The target is a DUF7660 family protein from Streptomycetaceae, possibly a single domain of it.

Target sequence: MPQPLNPGDRIPDQDAFAAFLARLHEDCRQRGDQWENVTLERFLEALAAWVSTGPAWYECNLQEPLPSDGNWTYLAHALMAATMYE

Starting antibody Fv, numbered sequentially along each chain: VH: QVQLVQSGSELKKPGASVKVSCKASGYTFTSRVFNWVRQAPGQGLEWMGWIVTHWGMLTYAQGFTGRFVFSLDTSVSTAYLQISSLKAEDTAVYYCARRLRYRNSYSSSRDGLSVWGQGTTVTVSS VL: DIQMTQSPSTLSASVGDRVTITCRASQSIRDKLAWYQQKPGKAPKLLIYKASNLYSGVPSRFSGSGSGTEFTLTISSLQPDDFATYYCQQRYLVFRTFGQGTKLEIK

Computed backbone of the complex, before any changes:
Amino acid sequence: MPQPLNPGDRIPDQDAFAAFLARLHEDCRQRGDQWENVTLERFLEALAAWVSTGPAWYECNLQEPLPSDGNWTYLAHALMAATMYE
Amino acid sequence: QVQLVQSGSELKKPGASVKVSCKASGYTFTSRVFNWVRQAPGQGLEWMGWIVTHWGMLTYAQGFTGRFVFSLDTSVSTAYLQISSLKAEDTAVYYCARRLRYRNSYSSSRDGLSVWGQGTTVTVSS
Amino acid sequence: DIQMTQSPSTLSASVGDRVTITCRASQSIRDKLAWYQQKPGKAPKLLIYKASNLYSGVPSRFSGSGSGTEFTLTISSLQPDDFATYYCQQRYLVFRTFGQGTKLEIK
Repeated sequence: MPQPLNPGDRIPDQDAFAAFLARLHEDCRQRGDQWENVTLERFLEALAAWVSTGPAWYECNLQEPLPSDGNWTYLAHALMAATMYE
Repeated sequence: QVQLVQSGSELKKPGASVKVSCKASGYTFTSRVFNWVRQAPGQGLEWMGWIVTHWGMLTYAQGFTGRFVFSLDTSVSTAYLQISSLKAEDTAVYYCARRLRYRNSYSSSRDGLSVWGQGTTVTVSS
Repeated sequence: DIQMTQSPSTLSASVGDRVTITCRASQSIRDKLAWYQQKPGKAPKLLIYKASNLYSGVPSRFSGSGSGTEFTLTISSLQPDDFATYYCQQRYLVFRTFGQGTKLEIK
């Protein structure tokens, strides 16, 4: 099953983000037992922590600056990370 | 019983590369995240980052970008740390670590590394 | 980046003593603190998670307390097996950080 966001892909607009969310939801249904954060509380906690480190994470791991105006690709990365972030 | 078994100690010259393996085994429900931790001789523990099995998603701590590469082979439940262009200051024990998550406990804590490999000593000297 | 500062760096104590080790965070980490014990040549062992929760199999003489920026690890009656180095770790931000360690030695 493909990842909700493959390496190098971008989420250019709202329609693409909605499609990403549908893929993430389906991954939860099919392979949610492989997610680290399976409760809403744990997911929200992980999401908040991931977003707080966004600029540093982008620089260290993508060699790109975090976009100053936010973007849908950033949100998609944050949501994927929130499923697994310890 | 979950175990993390690491590859053996390595003696390397500056400029070489090393690849440390960390194989997970056991029956229990476990975290899908492999953490890497470094400990230089006589020094404290230093978190290097992690790799996530589900997405292959990587996080490197500041100071560990560039020459350090995490990778994963899910078919054999093994995580790898590769260090290229080795320097003397890379001499350290390298640990892999994970947390456990029990199936029937949503309070099983992501706030602790409960399973550790035995450590792999990498020595870099002329 | 969140700095974790442990005190003292070295602590000398006798069997039976009550021992307290402190860990201070450079900003609030709520209760997202873990404590580990490490003996020479061995991997660390988890003692406490979420500041005050005792990990399975850890003797009840160990306890943790604190929240925000100040945390303590207490050993109520020191045993010979407890002489080791102790590390705190914040797990609040993605970039985890350890304290520099506290070595607990026989007096």

All structures here are computer models, and the effects on binding are predicted from their interfaces rather than measured.

The first variant is VH T53V/H54Y with VL V94I. In CDR-H2, VH Thr53 has no lasting contact, while VH His54 hydrogen-bonds to target Asp27 and Gln34. VL Val94, in CDR-L3, rests against target Trp50, Thr53 and Tyr85. Upon substitution, the complex is predicted to form more readily, and this variant becomes the parent. VH Tyr54 hydrogen-bonds to target Asp27, Arg31 and Trp35 and lies against Gln34 and Met84. Its larger ring and hydroxyl probably suit this mixed polar and greasy patch; the other substitutions add no contacts.

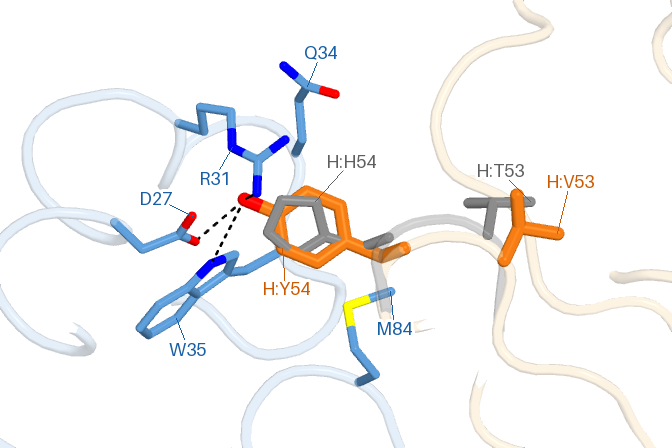
VH H54Y/T53V near target Asp27, Arg31 and Trp35, with old side chains gray, new ones orange and target residues blue. Each close-up shows one of several predicted models, with close polar atoms joined by dashes; a bond that most other predictions lack is treated as absent in the text.

Next comes VH G56E/R99T/S109T with VL L93N. VH Arg99, in CDR-H3, forms salt bridges with target Glu36 and Glu86; the other old residues only graze the surface. The computed result is a gain over the parent, so these substitutions stay. VH Thr99 hydrogen-bonds to target Glu86, and VL Asn93 settles against target Thr53, its backbone bonding to Tyr85. A closer CDR-L3 fit may offset the lost salt bridges.

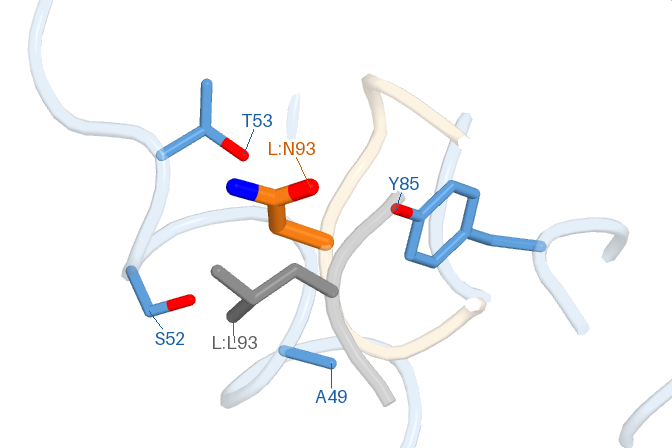
VL L93N beside target Thr53 and Tyr85.

VH E56T with VL Y92L changes peripheral residues: VH Glu56 skims target Gln3 and Pro7, and VL Tyr92 skims target Ala49, Ser52 and Tyr85. According to the model, binding is essentially unaffected, and the parent stays. The replacements touch just as lightly, so little seems at stake.

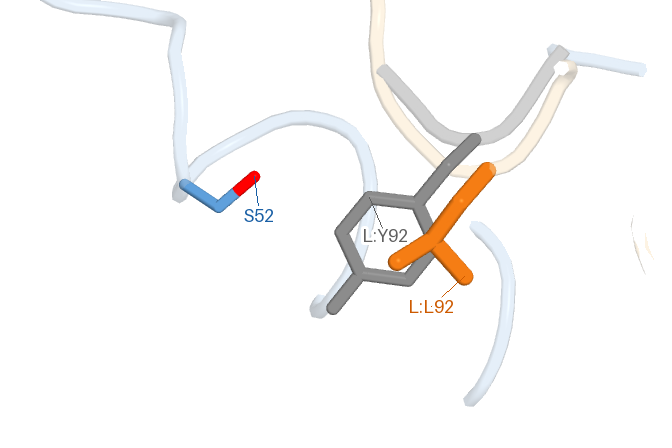
VL Y92L near target Ser52.

VH V52I comes with the reversion VL I94V. VH Val52, in CDR-H2, contacts target Met84, and VL Ile94 lies among target Trp50, Thr53, Trp57 and Tyr85. This variant is predicted to bind better and takes over as parent. VH Ile52 also reaches target Ala81, plausibly filling a hydrophobic gap, while VL Val94 gives up Trp57 and Tyr85 in this model.

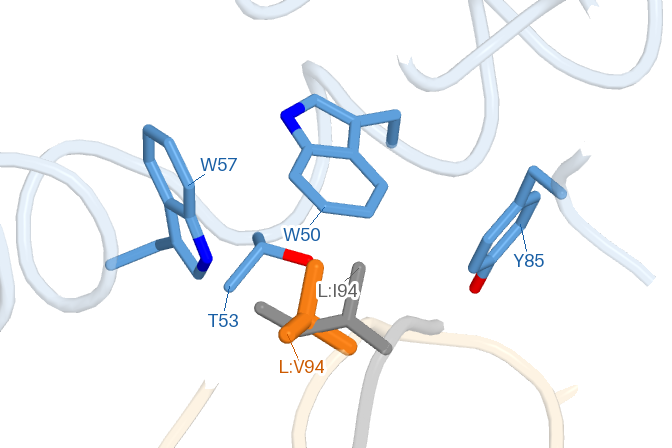
VL I94V among target Trp50, Thr53, Trp57 and Tyr85.

In VH M57V/L58S with VL V94W/R96L, both CDR-H2 and CDR-L3 change. VH Met57 contacts target Trp57 and Ala81, and VH Leu58 brushes target Asn61. VL Val94 meets target Trp50 and Thr53, and VL Arg96 hydrogen-bonds to target Tyr85. The prediction is a far less potent binder, and the parent is kept. The antibody cannot be placed reliably, so crowding by the new tryptophan is only a guess.

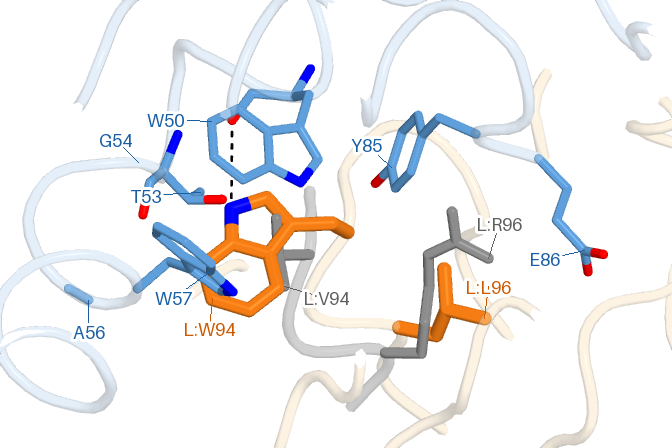
VL V94W/R96L with target Trp50, Trp57, Tyr85 and Glu86.

The following variant is VH V33T/Y106R. VH Val33, in CDR-H1, touches target Glu86 and bonds to it through the backbone; VH Tyr106, in CDR-H3, grazes target Arg42. The modelled complex forms more readily, making this the new parent. VH Thr33 adds a side-chain hydrogen bond to target Glu86, while VH Arg106 finds no regular partner. The likely benefit is a hydroxyl beside the acid with little change in shape.

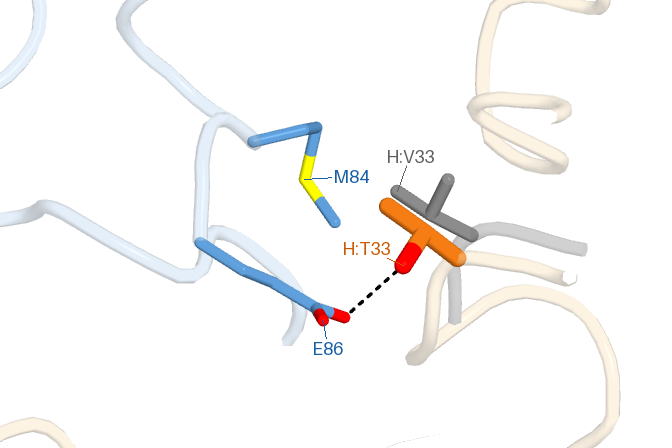
VH V33T beside target Met84 and Glu86.

VH T30L/Y54R/R101N involves every VH loop. VH Thr30 brushes target Gln34 and Met84, VH Tyr54 fills the patch around target Asp27, and VH Arg101 pairs with target Glu36. The predicted result is a large loss relative to the parent, which stands. VH Arg54 gains a salt bridge to target Asp27 but sits near the like-charged Arg31 and abandons Trp35 and Met84. VH Asn101 reduces an ion pair to a hydrogen bond. Either could be costly.

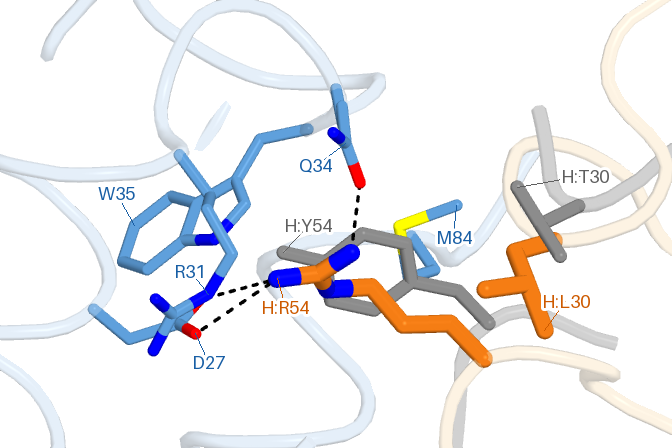
VH Y54R/T30L near target Asp27, Arg31, Gln34 and Met84.

VH T33D/M57V alters the threonine bonded to target Glu86 and the methionine lying against target Trp50, Trp57 and Ala81. In the model, binding decreases sharply, and both substitutions are dropped. VH Asp33 disengages, presumably repelled by the glutamate, and VH Val57 seems too short for the hydrophobic surface, only skimming target Trp57 and Met80.

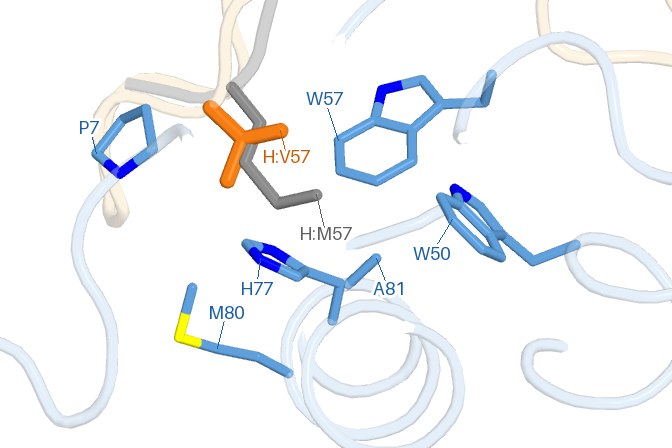
VH M57V facing target Trp50, Trp57, Met80 and Ala81.

Then comes VH T33R/R106S with VL R96W. VH Thr33 holds target Glu86, VH Arg106 is free, and VL Arg96 hydrogen-bonds to target Tyr85 and the Glu86 backbone. This one is expected to bind much worse and is discarded. VH Arg33 lies against target Tyr85 without pairing with Glu86, and VL Trp96 hardly reaches Tyr85. Both bulky replacements probably disrupt the polar grip on the target's tail.

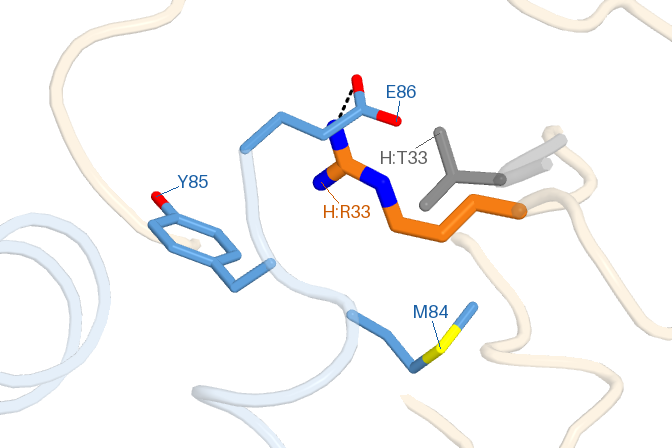
VH T33R near target Met84, Tyr85 and Glu86.

In VH E56R/T109V with VL N93D, the old VH Glu56 is peripheral, VH Thr109 now hydrogen-bonds to target Glu36, and VL Asn93 engages target Thr53 and Tyr85. The substitutions are predicted to make the binder less potent, so the parent remains. VH Val109 lacks the bonding hydroxyl, and VL Asp93 makes only glancing contact, perhaps because its charge suits this acidic target poorly.

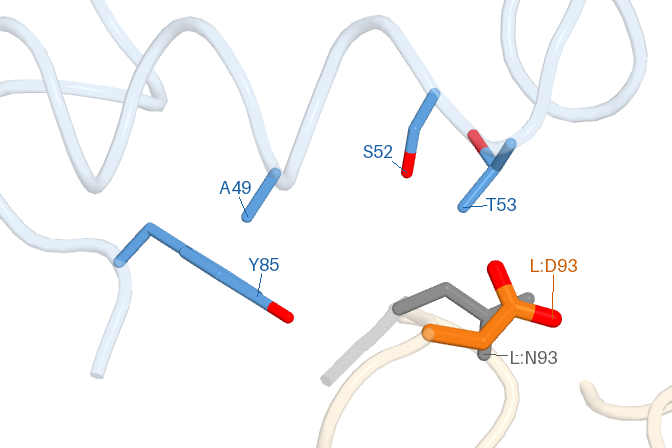
VL N93D near target Ser52, Thr53 and Tyr85.

VL R91T/Y92H stays within CDR-L3. VL Arg91 brushes target Glu86, while VL Tyr92 by now rests on target Ala49 and bonds to Tyr85 through its backbone. The complex is predicted to form less readily, and the variant is set aside. VL Thr91 loses touch and VL His92 makes only slight contact, suggesting a looser loop.

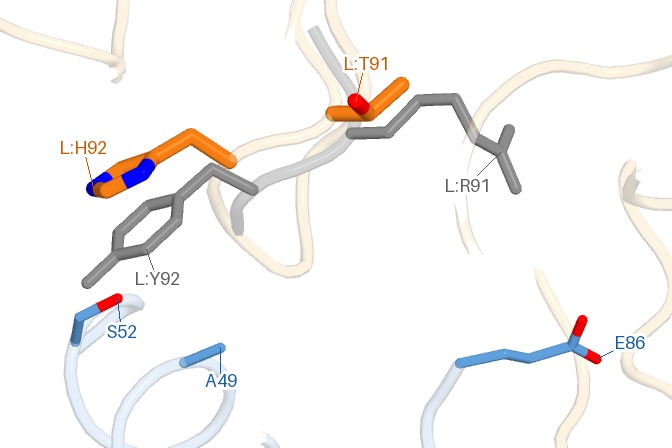
VL Y92H/R91T with target Ala49, Ser52 and Glu86.

Next is VH R32K/Y54T/R101K with VL F95I. VH Arg32, in CDR-H1, bridges target Glu36 and Glu86, and VH Arg101 also pairs with Glu36. VH Tyr54 occupies its patch, and VL Phe95 covers target Thr53 and Ala56. The computed outcome is a large loss, leaving the parent in place. VH Lys101 preserves its salt bridge, but VH Lys32 and VH Thr54 touch only target Met84, and VL Ile95 disengages. Conserving charge alone appears insufficient, though the missing rings could explain much of the loss.

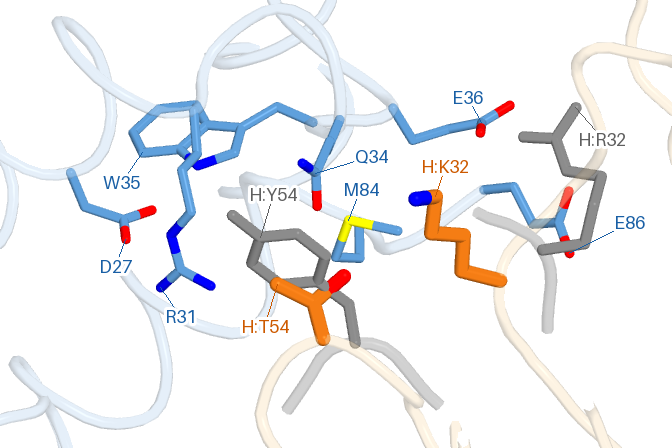
VH Y54T/R32K with target Asp27, Glu36, Met84 and Glu86.

VH T59G with VL N93S shortens two side chains. VH Thr59, in CDR-H2, leans on target Trp57, and VL Asn93 meets target Thr53 and Tyr85. According to the model, binding falls steeply, so neither is kept. VL Ser93 retains the asparagine's contacts, whereas VH Gly59 scarcely reaches the tryptophan. Lost packing and a more flexible backbone at the glycine are plausible causes.

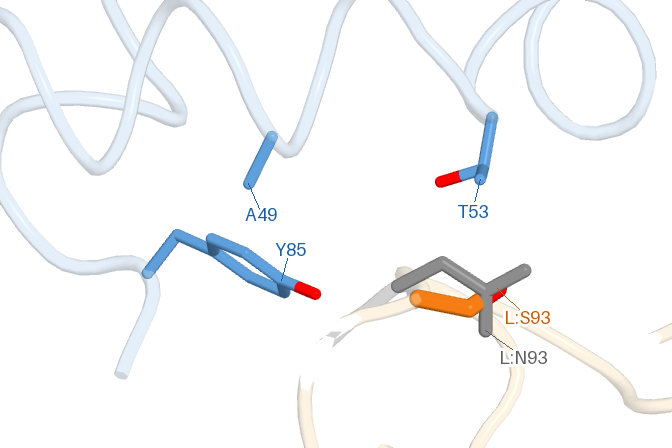
VL N93S beside target Ala49, Thr53 and Tyr85.

VH R32Y/Y54N/M57I/R106F replaces the arginine bridging target Glu36 and Glu86, the tyrosine at target Asp27, the methionine at target Trp57, and an unengaged arginine. The variant is predicted to bind far worse and is not pursued. No trustworthy binding mode emerges, so contacts cannot explain the result, although several anchors change at once.

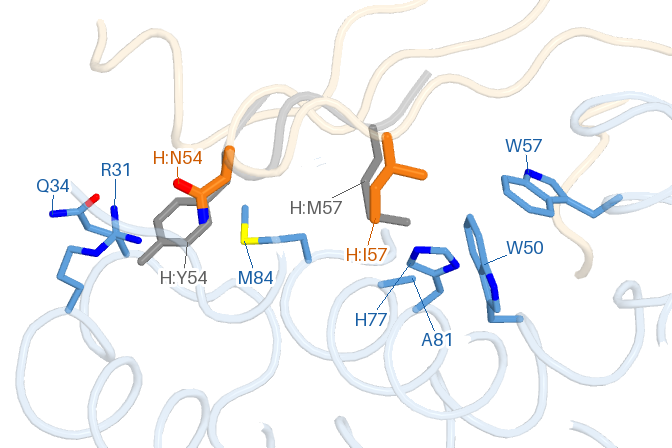
VH Y54N/M57I with target Arg31, Gln34, Trp50 and Trp57.

VH Y54H/R106Y restores two starting residues, replacing the tyrosine bonded to target Asp27, Arg31 and Trp35 and the free CDR-H3 arginine. The modelled binder is much less potent, and the parent is retained. VH His54 still bonds to target Asp27 and Arg31 but loses Gln34 and the hydrogen bond to Trp35. VH Tyr106 gains a backbone bond to target Arg42, while VH Thr33 releases target Glu86. The smaller ring may seat the antibody differently.

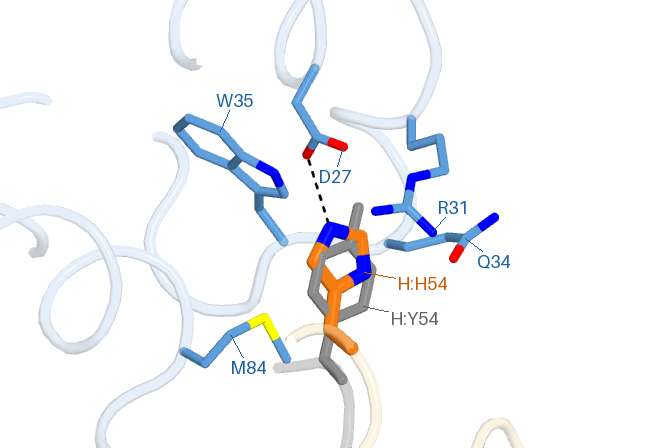
VH Y54H among target Asp27, Arg31, Gln34 and Trp35.

VH W55F with VL V94L changes two hydrophobic residues. VH Trp55, in CDR-H2, nestles among target Gln3, Pro4, Leu24, Asp27, Met80 and Met84, hydrogen-bonding to Gln3, Thr83 and the Met80 backbone. VL Val94 contacts target Trp50, Thr53 and Tyr85. The complex is predicted to form far less readily, so the parent stays. VH Phe55 loses the hydrogen bonds and target Leu24, while VL Leu94 remains engaged. The indole's size and NH group are probably what is missed.

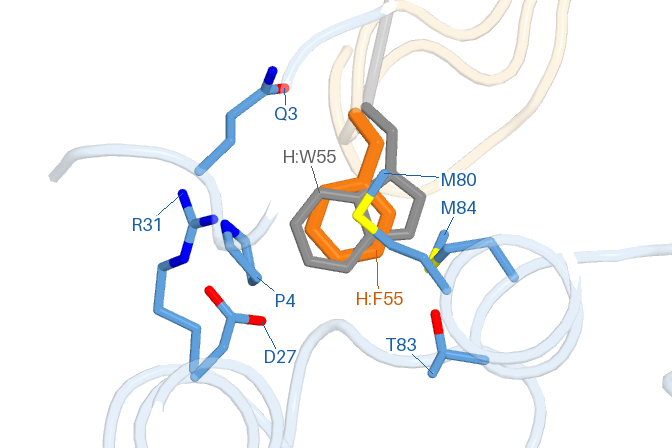
VH W55F near target Gln3, Pro4, Met80 and Thr83.

VH T33K/W50M replaces the threonine at target Glu86 and the CDR-H2 tryptophan against target Tyr85. The predicted result is a loss, and the variant is not adopted. VH Lys33 does form a salt bridge with target Glu86, and VH Met50 still touches Tyr85, so the contacts give no clear explanation. Flexible side chains may simply fit less snugly.

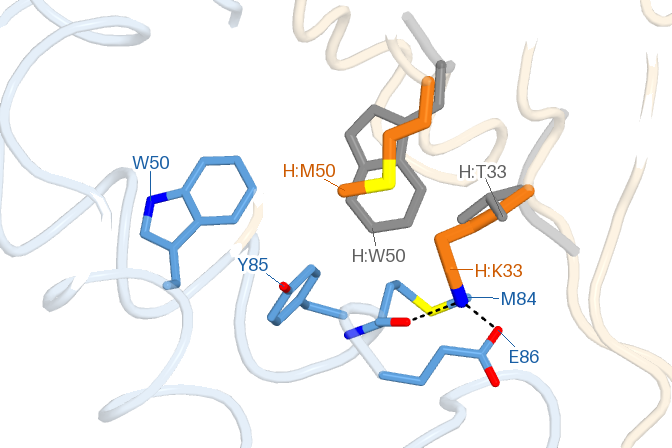
VH T33K/W50M with target Met84, Tyr85 and Glu86.

The best design is therefore the parent established by VH V33T/Y106R. It is predicted to bind far better than the start, with a confidently modelled interface.

Final sequence: VH: QVQLVQSGSELKKPGASVKVSCKASGYTFTSRTFNWVRQAPGQGLEWMGWIIVYWEMLTYAQGFTGRFVFSLDTSVSTAYLQISSLKAEDTAVYYCARTLRYRNSRSSTRDGLSVWGQGTTVTVSS VL: DIQMTQSPSTLSASVGDRVTITCRASQSIRDKLAWYQQKPGKAPKLLIYKASNLYSGVPSRFSGSGSGTEFTLTISSLQPDDFATYYCQQRYNVFRTFGQGTKLEIK

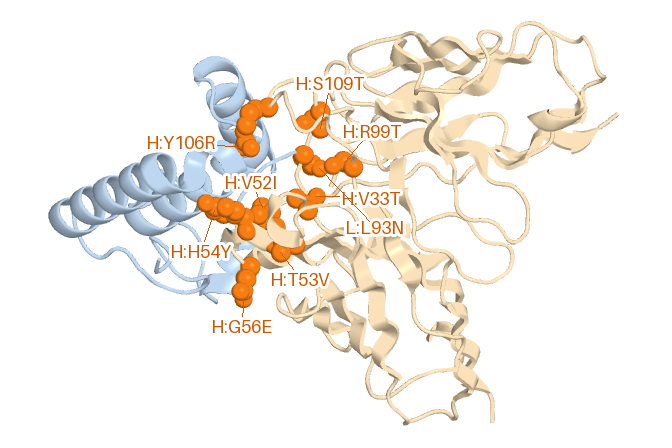
The final complex, target pale blue and binder pale orange, with side chains that differ from the start as orange spheres.

Substitutions always came in groups, so individual preferences are inferences. The predictions favor a CDR-H2 with large aromatics that also hydrogen-bond: VH Tyr54 at target Asp27, Arg31 and Trp35, and VH Trp55 between target Pro4, Leu24 and Met80. Beside them, VH Ile52, Met57 and Thr59 cover the surface formed by target Trp50, Trp57, Ala81 and Met84.

At target Tyr85 and Glu86, the models prefer small hydroxyl residues, VH Thr33 and Thr99, supported by VH Trp50 and VL Arg96. VH Arg32, VH Arg101, VL Arg30 and VL Lys32 supply positive charge to target Glu36, Glu86 and Glu45. In CDR-L3, VL Tyr92, Asn93, Val94 and Phe95 follow the target helix from Ala49 to Ala56, with backbone bonds to Thr53 and Tyr85.

The predictions argue against charge at VH 33, an acid at VL 93, smaller rings at VH 54 or 55, and β-branched residues at VH 57. Replacing VH Thr59 with glycine, VL Val94 with leucine or tryptophan, or VL Arg96 with a hydrophobic residue also looks unfavorable.